A surface that mixes greasy side chains with charged ones poses a chemical problem: a binder must cover the first kind without stranding the second away from water or from a partner. The site here, on a polysaccharide biosynthesis domain-containing protein from Hexacorallia, is such a surface, with leucine, valine and histidine lying among lysines and arginines. All structures and binding effects below are predicted by a model and should not be taken as experimental results.

The target sequence is: MDADKYTNDAQTEMLWAIKAHHHAETYFKLISQVDASRLRLTKYDDDIYRQFKRYFKMLKVDVIKIDDLKSEAAKVKWRPFCNMYEGKIDDFNFATLLRIDCAKGYEEENTILVTRIQFYAIEIARNRRGLNKPLLEKSSDAQPSAQESQGR

The starting design, an 84-residue minibinder, is: MSFSIDPEDKEMYKVILEILLDAASSGNFEEINEALPFFVQQFLDDLELFPKEDQKQLYDFLKKNPGPYSEEILEHLEKILKKQ

A model of the two together, with the target as the first chain:
Amino acid sequence: MDADKYTNDAQTEMLWAIKAHHHAETYFKLISQVDASRLRLTKYDDDIYRQFKRYFKMLKVDVIKIDDLKSEAAKVKWRPFCNMYEGKIDDFNFATLLRIDCAKGYEEENTILVTRIQFYAIEIARNRRGLNKPLLEKSSDAQPSAQESQGR
Amino acid sequence: MSFSIDPEDKEMYKVILEILLDAASSGNFEEINEALPFFVQQFLDDLELFPKEDQKQLYDFLKKNPGPYSEEILEHLEKILKKQ
């Protein structure tokens, strides 16, 4: 799925990518510092999670299969799902970045561009199932690069 | 599963507030605008439990620096600040 290709304008694609990177950086900073299982992403999280389990029962969220998000068959299912939140979530069709493997960060090879609704559905599920919790532990104690940002 | 404020929610509030304050001190308004929705989602119903000074400070900041969701946040803060 390519929200950037929809615009078909290289400068617009760059602005979408920059905004998506800021969103992802803010989100990653947050899930690395708080218990993500308690984190709410929208005021419709309960509905999004319920509908996600209903529409995408077999979709695995720990390591994403890209075809589950980007194939033409996947788009047929995602479009009505996302449209349920038009008028409810202001940024429902904005772009953001999703980590493919939830145990890793936003390394280039672990990052794909998705819609905000795809992001919410998957990350709410990841958070509620405890799949992002290792990032909190890794950031606080085991990650030397986090310590190096303090000037060590 | 919290029906009231508990210590873990207060700790989350502190961390998110620190993220916002760090972004503000560095002038990184894009980071502030992406952090505000997360702050609101956690604490919109709990904003009246913040000290009145923090509520006013957040209100004044958002009036000067409008971004995504700022109108919704400001409307909620106006109701809370008038109610005391």

The binder's first helix lies against target Leu30, Val34 and Arg38, while its second runs from target His22 to the loop around Arg40. Each round makes substitutions in the working design, the best so far, and is judged against it.

Problem: What happens when D6A, in the binder's opening loop, is combined with I19Q in the first helix?

Solution: Predicted affinity decreases, and the pair is dropped. Binder Asp6 forms a salt bridge with target Arg38, and Ile19 packs against target Lys29 and Leu30. The variant has no reliable pose, so either the lost charge or the lost hydrophobic surface could be responsible.

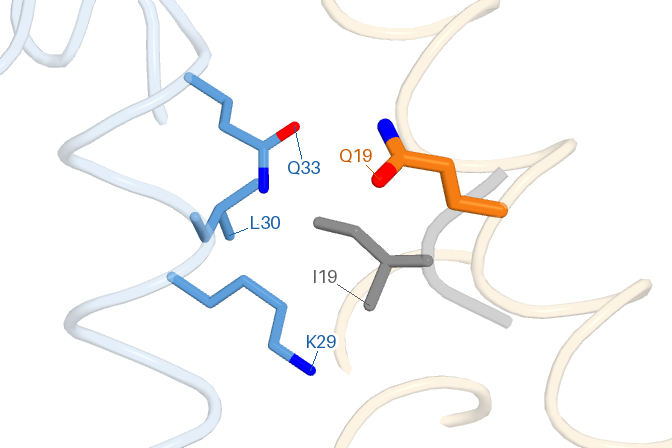
I19Q, overlaid on the earlier design's pose near target Lys29, Leu30 and Gln33, with the old side chain gray, the new one orange and target residues blue. These views use one predicted model apiece and draw its polar contacts as dashes; only those that persist from model to model count as bonds in the text.

Problem: How does the binder fare with E31Q, which turns an acid into an amide in the second helix?

Solution: Predicted affinity increases, and E31Q enters the working design. Binder residue 31 trades a salt bridge with target Lys29 for a hydrogen bond to target Thr26, and binder Glu34 gains a salt bridge with target Lys19. An amide can both donate and accept hydrogen bonds, which may suit the threonine and let the helix settle more favorably.

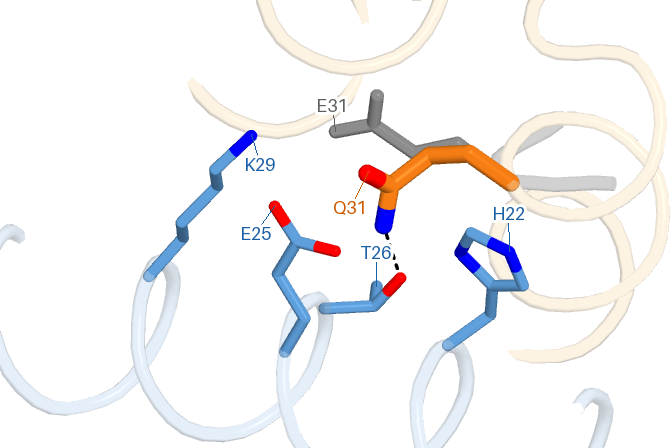
E31Q beside target His22, Glu25, Thr26 and Lys29.

Problem: What does Q42M do, farther along the second helix?

Solution: Predicted affinity is essentially unchanged, so Gln42 stays. Methionine keeps the packing on target Leu39 and Arg40 but loses the hydrogen bonds to Arg40, and binder Gln41 no longer rests on target Lys43. A similarly sized, flexible side chain apparently fits well enough without those bonds.

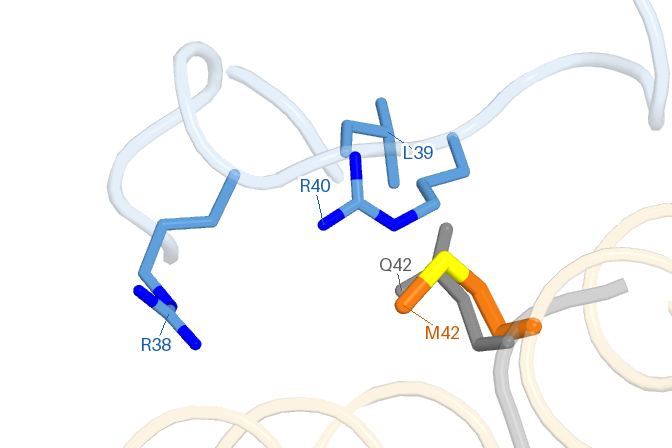
Q42M with target Arg38, Leu39 and Arg40.

Problem: What follows from E34Y, in the middle of the second helix?

Solution: The substitution decreases predicted affinity and is set aside. Binder Glu34 packs on target His22 and His23 and forms salt bridges with Lys19 and Arg116. Tyrosine touches both histidines, Lys19 and Thr26, but has no charge, and binder Phe38 loses contact with His23. Broader packing seems a poor exchange for the ion pairs.

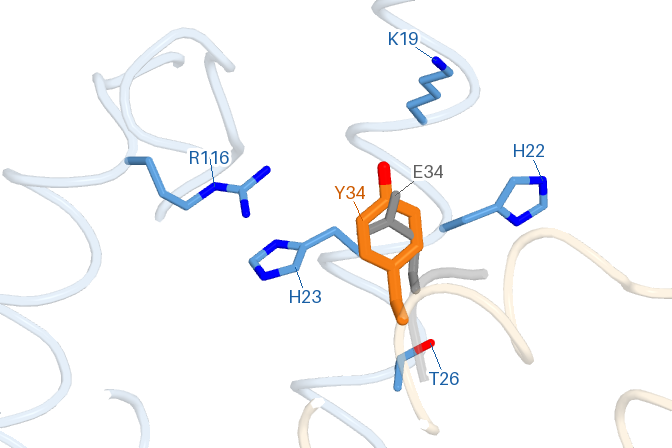
E34Y among target Lys19, His22, His23, Thr26 and Arg116.

Problem: How does an aromatic ring behave in the second helix with Q42F?

Solution: Predicted affinity decreases sharply, and Gln42 remains. No dependable pose emerges to replace glutamine's contacts with target Leu39 and Arg40. Since methionine gives up the hydrogen bonds at no clear cost, the ring's bulk and rigidity are the likelier trouble.

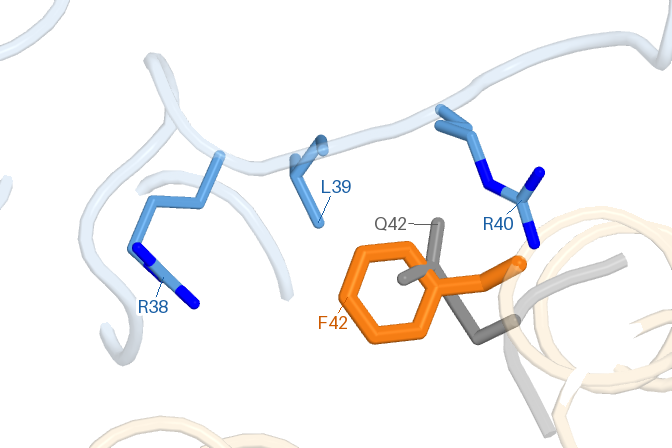
Q42F near target Arg38, Leu39 and Arg40.

Problem: What is the effect of reversing a charge with E34R?

Solution: There is a large decrease in predicted affinity, so Glu34 is kept. The model cannot place this variant with confidence. Arginine would remove the salt bridges to target Lys19 and Arg116 and probably repel both.

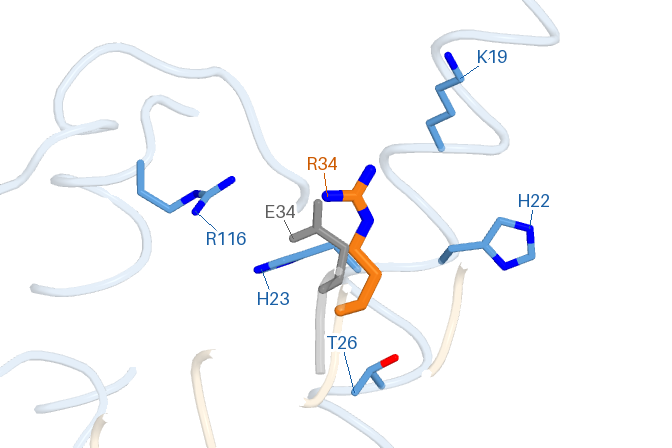
E34R with target Lys19, His22, His23 and Arg116.

Problem: What comes of pairing D9M in the first helix with E34H in the second?

Solution: Predicted affinity decreases steeply, and neither is retained. Binder Asp9 pairs with target Arg38, and Glu34 with target Lys19 and Arg116, so acids disappear from both ends of the interface. The resulting pose is uncertain, and the loss cannot be divided between the substitutions.

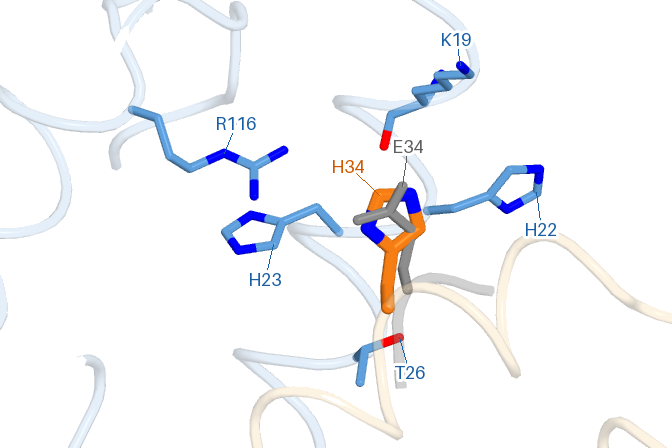
E34H near target Lys19, His22, His23 and Arg116.

Problem: What does D46R do in the loop after the second helix?

Solution: It increases predicted affinity and joins the working design. Neither the aspartate nor the arginine touches the target consistently, and binder Gln41 loses a hydrogen bond to the backbone of target Lys43. The contacts do not explain the gain.

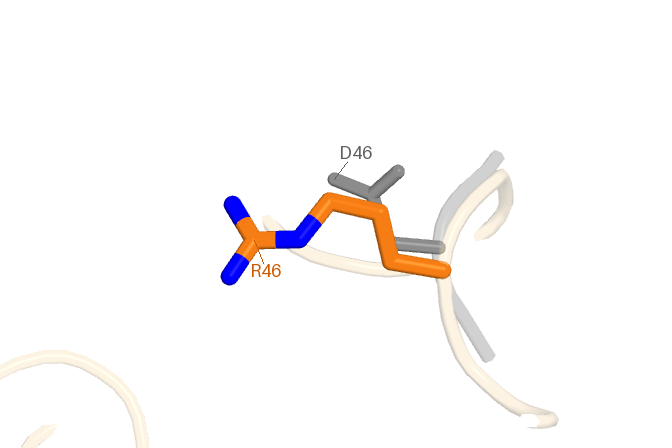
D46R, with no target residue near enough to be drawn.

Problem: How does the flexible, nonpolar side chain of E34M compare with glutamate?

Solution: Predicted affinity decreases, leaving Glu34 in place. Methionine packs on target His22, His23 and Thr26, and binder Gln41 regains its bond to the Lys43 backbone, but the salt bridges to target Lys19 and Arg116 vanish. Similar length evidently cannot stand in for charge.

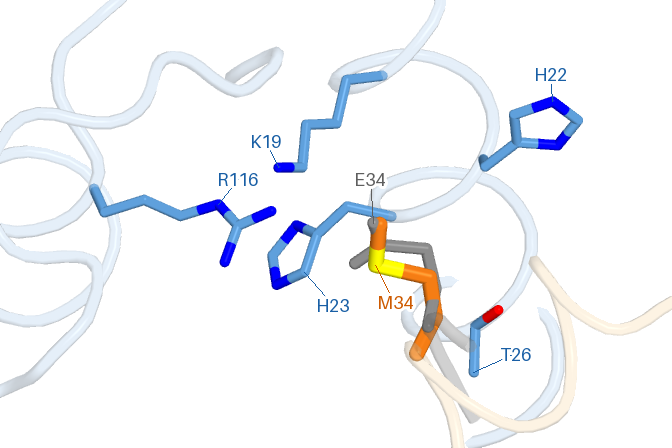
E34M amid target Lys19, His22, His23, Thr26 and Arg116.

Problem: What results from E8A in the first helix together with Q41H in the second?

Solution: Predicted affinity holds about level, and the pair is not adopted. Binder Ala8 still touches target Arg38, giving up a salt bridge there but escaping the like charge of target Asp35. Binder His41 keeps a backbone hydrogen bond to target Arg40 and packs on Leu41 and Thr42, while losing the packing on Arg40 and Lys43 and the bond to the Thr42 backbone. Binder Tyr69 gains a hydrogen bond to target Asp90. These changes may cancel.

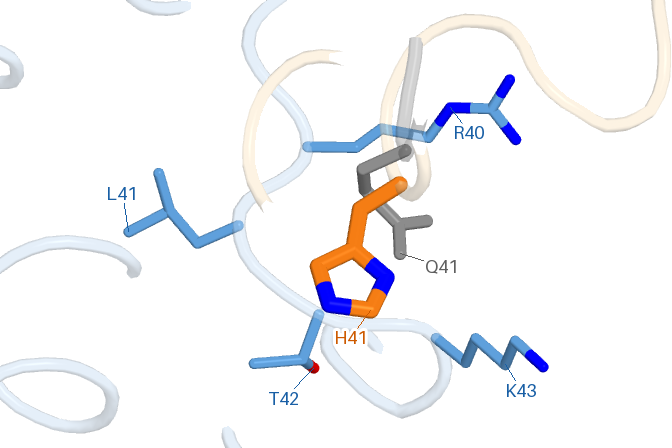
Q41H along target Arg40, Leu41, Thr42 and Lys43.

Problem: What happens when E34D keeps the charge but shortens the side chain?

Solution: The shorter acid decreases predicted affinity and is discarded. Aspartate packs on target His22, His23 and Thr26 and hydrogen bonds to the His23 backbone, and binder Gln41 again bonds to the Lys43 backbone. Yet it bridges to neither Lys19 nor Arg116 of the target, suggesting that reach matters along with charge.

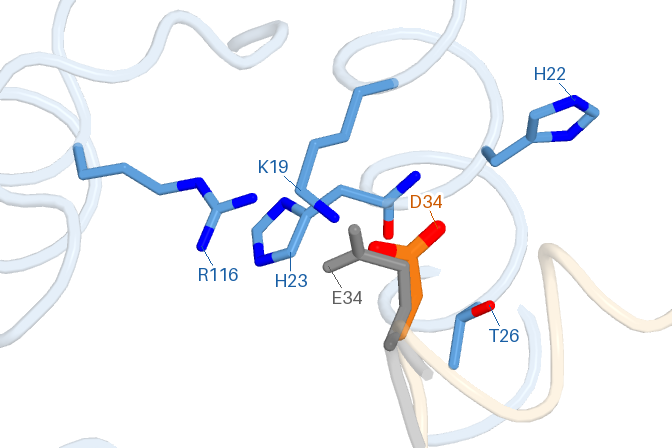
E34D with target Lys19, His22, His23, Thr26 and Arg116.

Problem: What does V15F, a larger hydrophobic residue in the first helix, bring?

Solution: Predicted affinity shows little change, and Val15 stays. Valine packs on target Gln33 and Val34, whereas phenylalanine covers Lys29, Leu30 and Gln33. Binder Met12 loses target Arg38 and binder Ile19 loses Leu30, while binder Gln41 and Tyr69 gain hydrogen bonds to the target's Lys43 backbone and Asp90. The ring appears mostly to redistribute the packing.

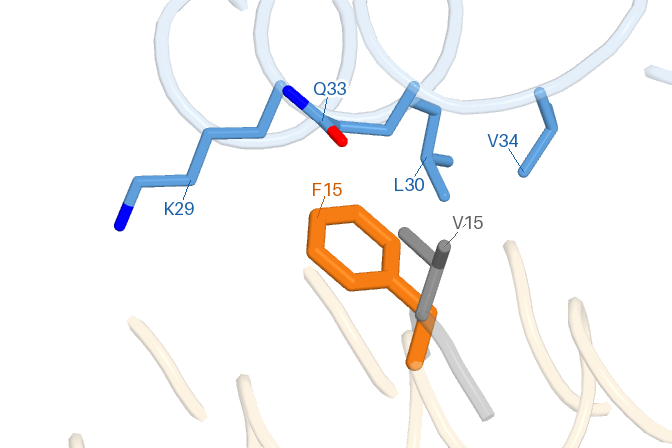
V15F against target Lys29, Leu30, Gln33 and Val34.

Problem: How do E8R in the first helix and A35K in the second act together?

Solution: Predicted affinity decreases greatly, and both are left behind. Binder Glu8 pairs with target Arg38, and binder Ala35 only grazes target Thr26. With no trustworthy pose for the variant, repulsion from Arg38 and crowding near Thr26 are both plausible, and they cannot be separated.

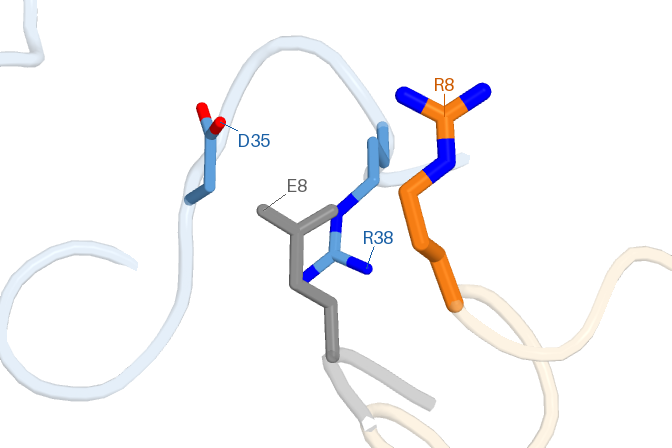
E8R near target Asp35 and Arg38.

Problem: What does shortening an acid with E30D do, early in the second helix?

Solution: Predicted affinity stays much the same, so Glu30 is retained. Glutamate packs on target His22, and aspartate touches both His22 and Ile18. With no salt bridge to preserve, length seems to matter little here.

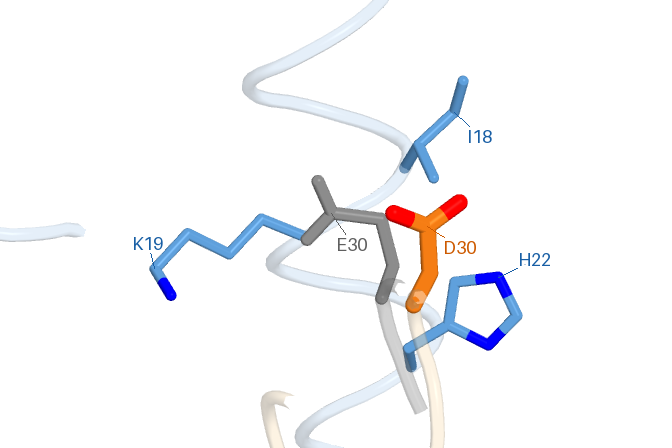
E30D beside target Ile18, Lys19 and His22.

Problem: What is the result of M1S at the binder's N-terminus with M12I in the first helix?

Solution: Predicted affinity increases, and both pass into the working design. Binder residue 1 has no lasting target contact before or after. Ile12 keeps methionine's packing on target Val34 and Leu39 but leaves Arg38, and binder Tyr69 gains a hydrogen bond to target Asp90. A compact, branched side chain may suit that hydrophobic patch, though neither substitution is tested alone.

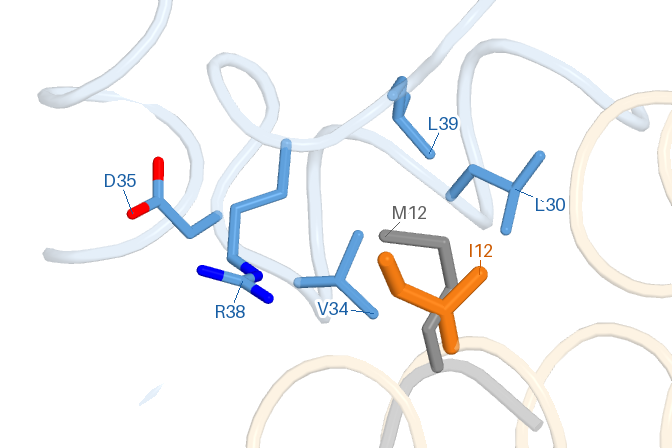
M12I with target Leu30, Val34, Arg38 and Leu39.

Problem: How does the second helix respond to the aromatic substitution E30Y?

Solution: No clear shift in predicted affinity appears, and Glu30 stays. Tyrosine extends the contact from target His22 to Leu15 and Ile18. Together with the aspartate result, this suggests a tolerant edge where extra contact earns little.

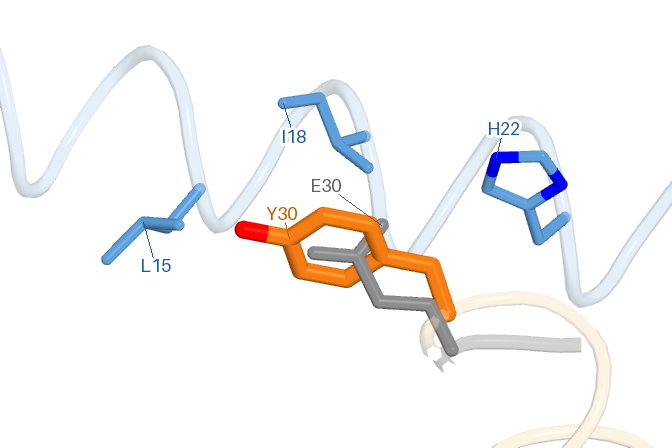
E30Y next to target Leu15, Ile18 and His22.

Problem: What does enlarging a small residue with A35Y do in the second helix?

Solution: Predicted affinity decreases by a wide margin, and Ala35 is kept. Where alanine just brushes target Thr26, tyrosine packs on Thr26 and Leu30 and hydrogen bonds to the Thr26 backbone. Binder Asn28 and Phe38 pick up target His22 and Leu41, respectively. However, binder Glu34 loses its Lys19 salt bridge and His22 packing, and Phe38 loses His23. The ring probably wedges the helix out of position.

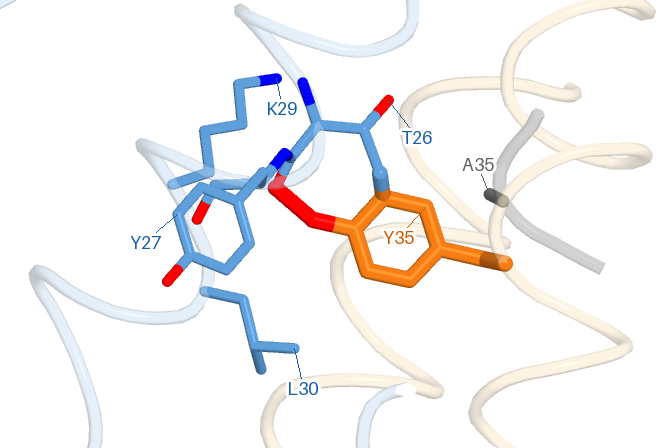
A35Y among target Thr26, Tyr27, Lys29 and Leu30.

The best design overall carries M1S, M12I, E31Q and D46R, with a confidently modelled interface and a predicted affinity far above that of the start. Its sequence is: SSFSIDPEDKEIYKVILEILLDAASSGNFEQINEALPFFVQQFLDRLELFPKEDQKQLYDFLKKNPGPYSEEILEHLEKILKKQ

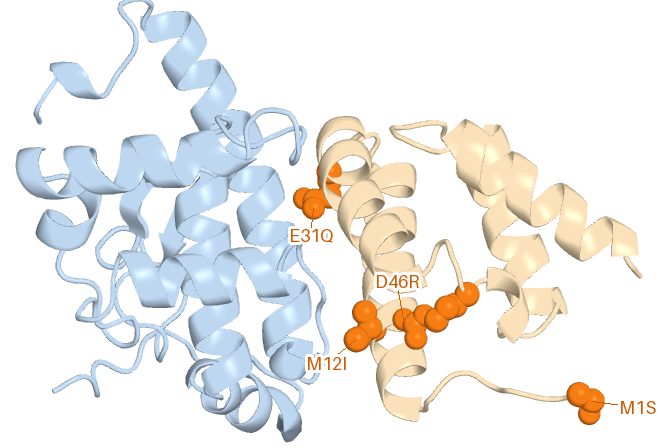
The final complex, with the target pale blue, the binder pale orange and the side chains that differ from the start as orange spheres.

For this target, the predictions favor a hydrophobic center flanked by well-placed acids. The clearest preference is glutamate at binder position 34, long enough to reach target Lys19 and Arg116. At the other end, binder Asp6, Glu8 and Asp9 gather around target Arg38, though none is tested alone and Glu8 may be dispensable. Between them, binder Ile12, Val15, Ile16, Ile19 and Phe38 cover the surface around target Tyr27, Leu30, Val34 and Leu39.

The predictions also favor a neutral amide at binder position 31 facing target Thr26, a small residue at 35, and a flexible side chain at 42, where Gln41 and Gln42 meet the target's Arg40 loop. Arginine at 46 is preferred to aspartate for reasons the contacts leave open, while positions 15 and 30 accept larger residues without predicted benefit. They argue against rings at 35 and 42, against shortening, neutralizing or reversing the acid at 34, and against added packing that costs that acid its salt bridges.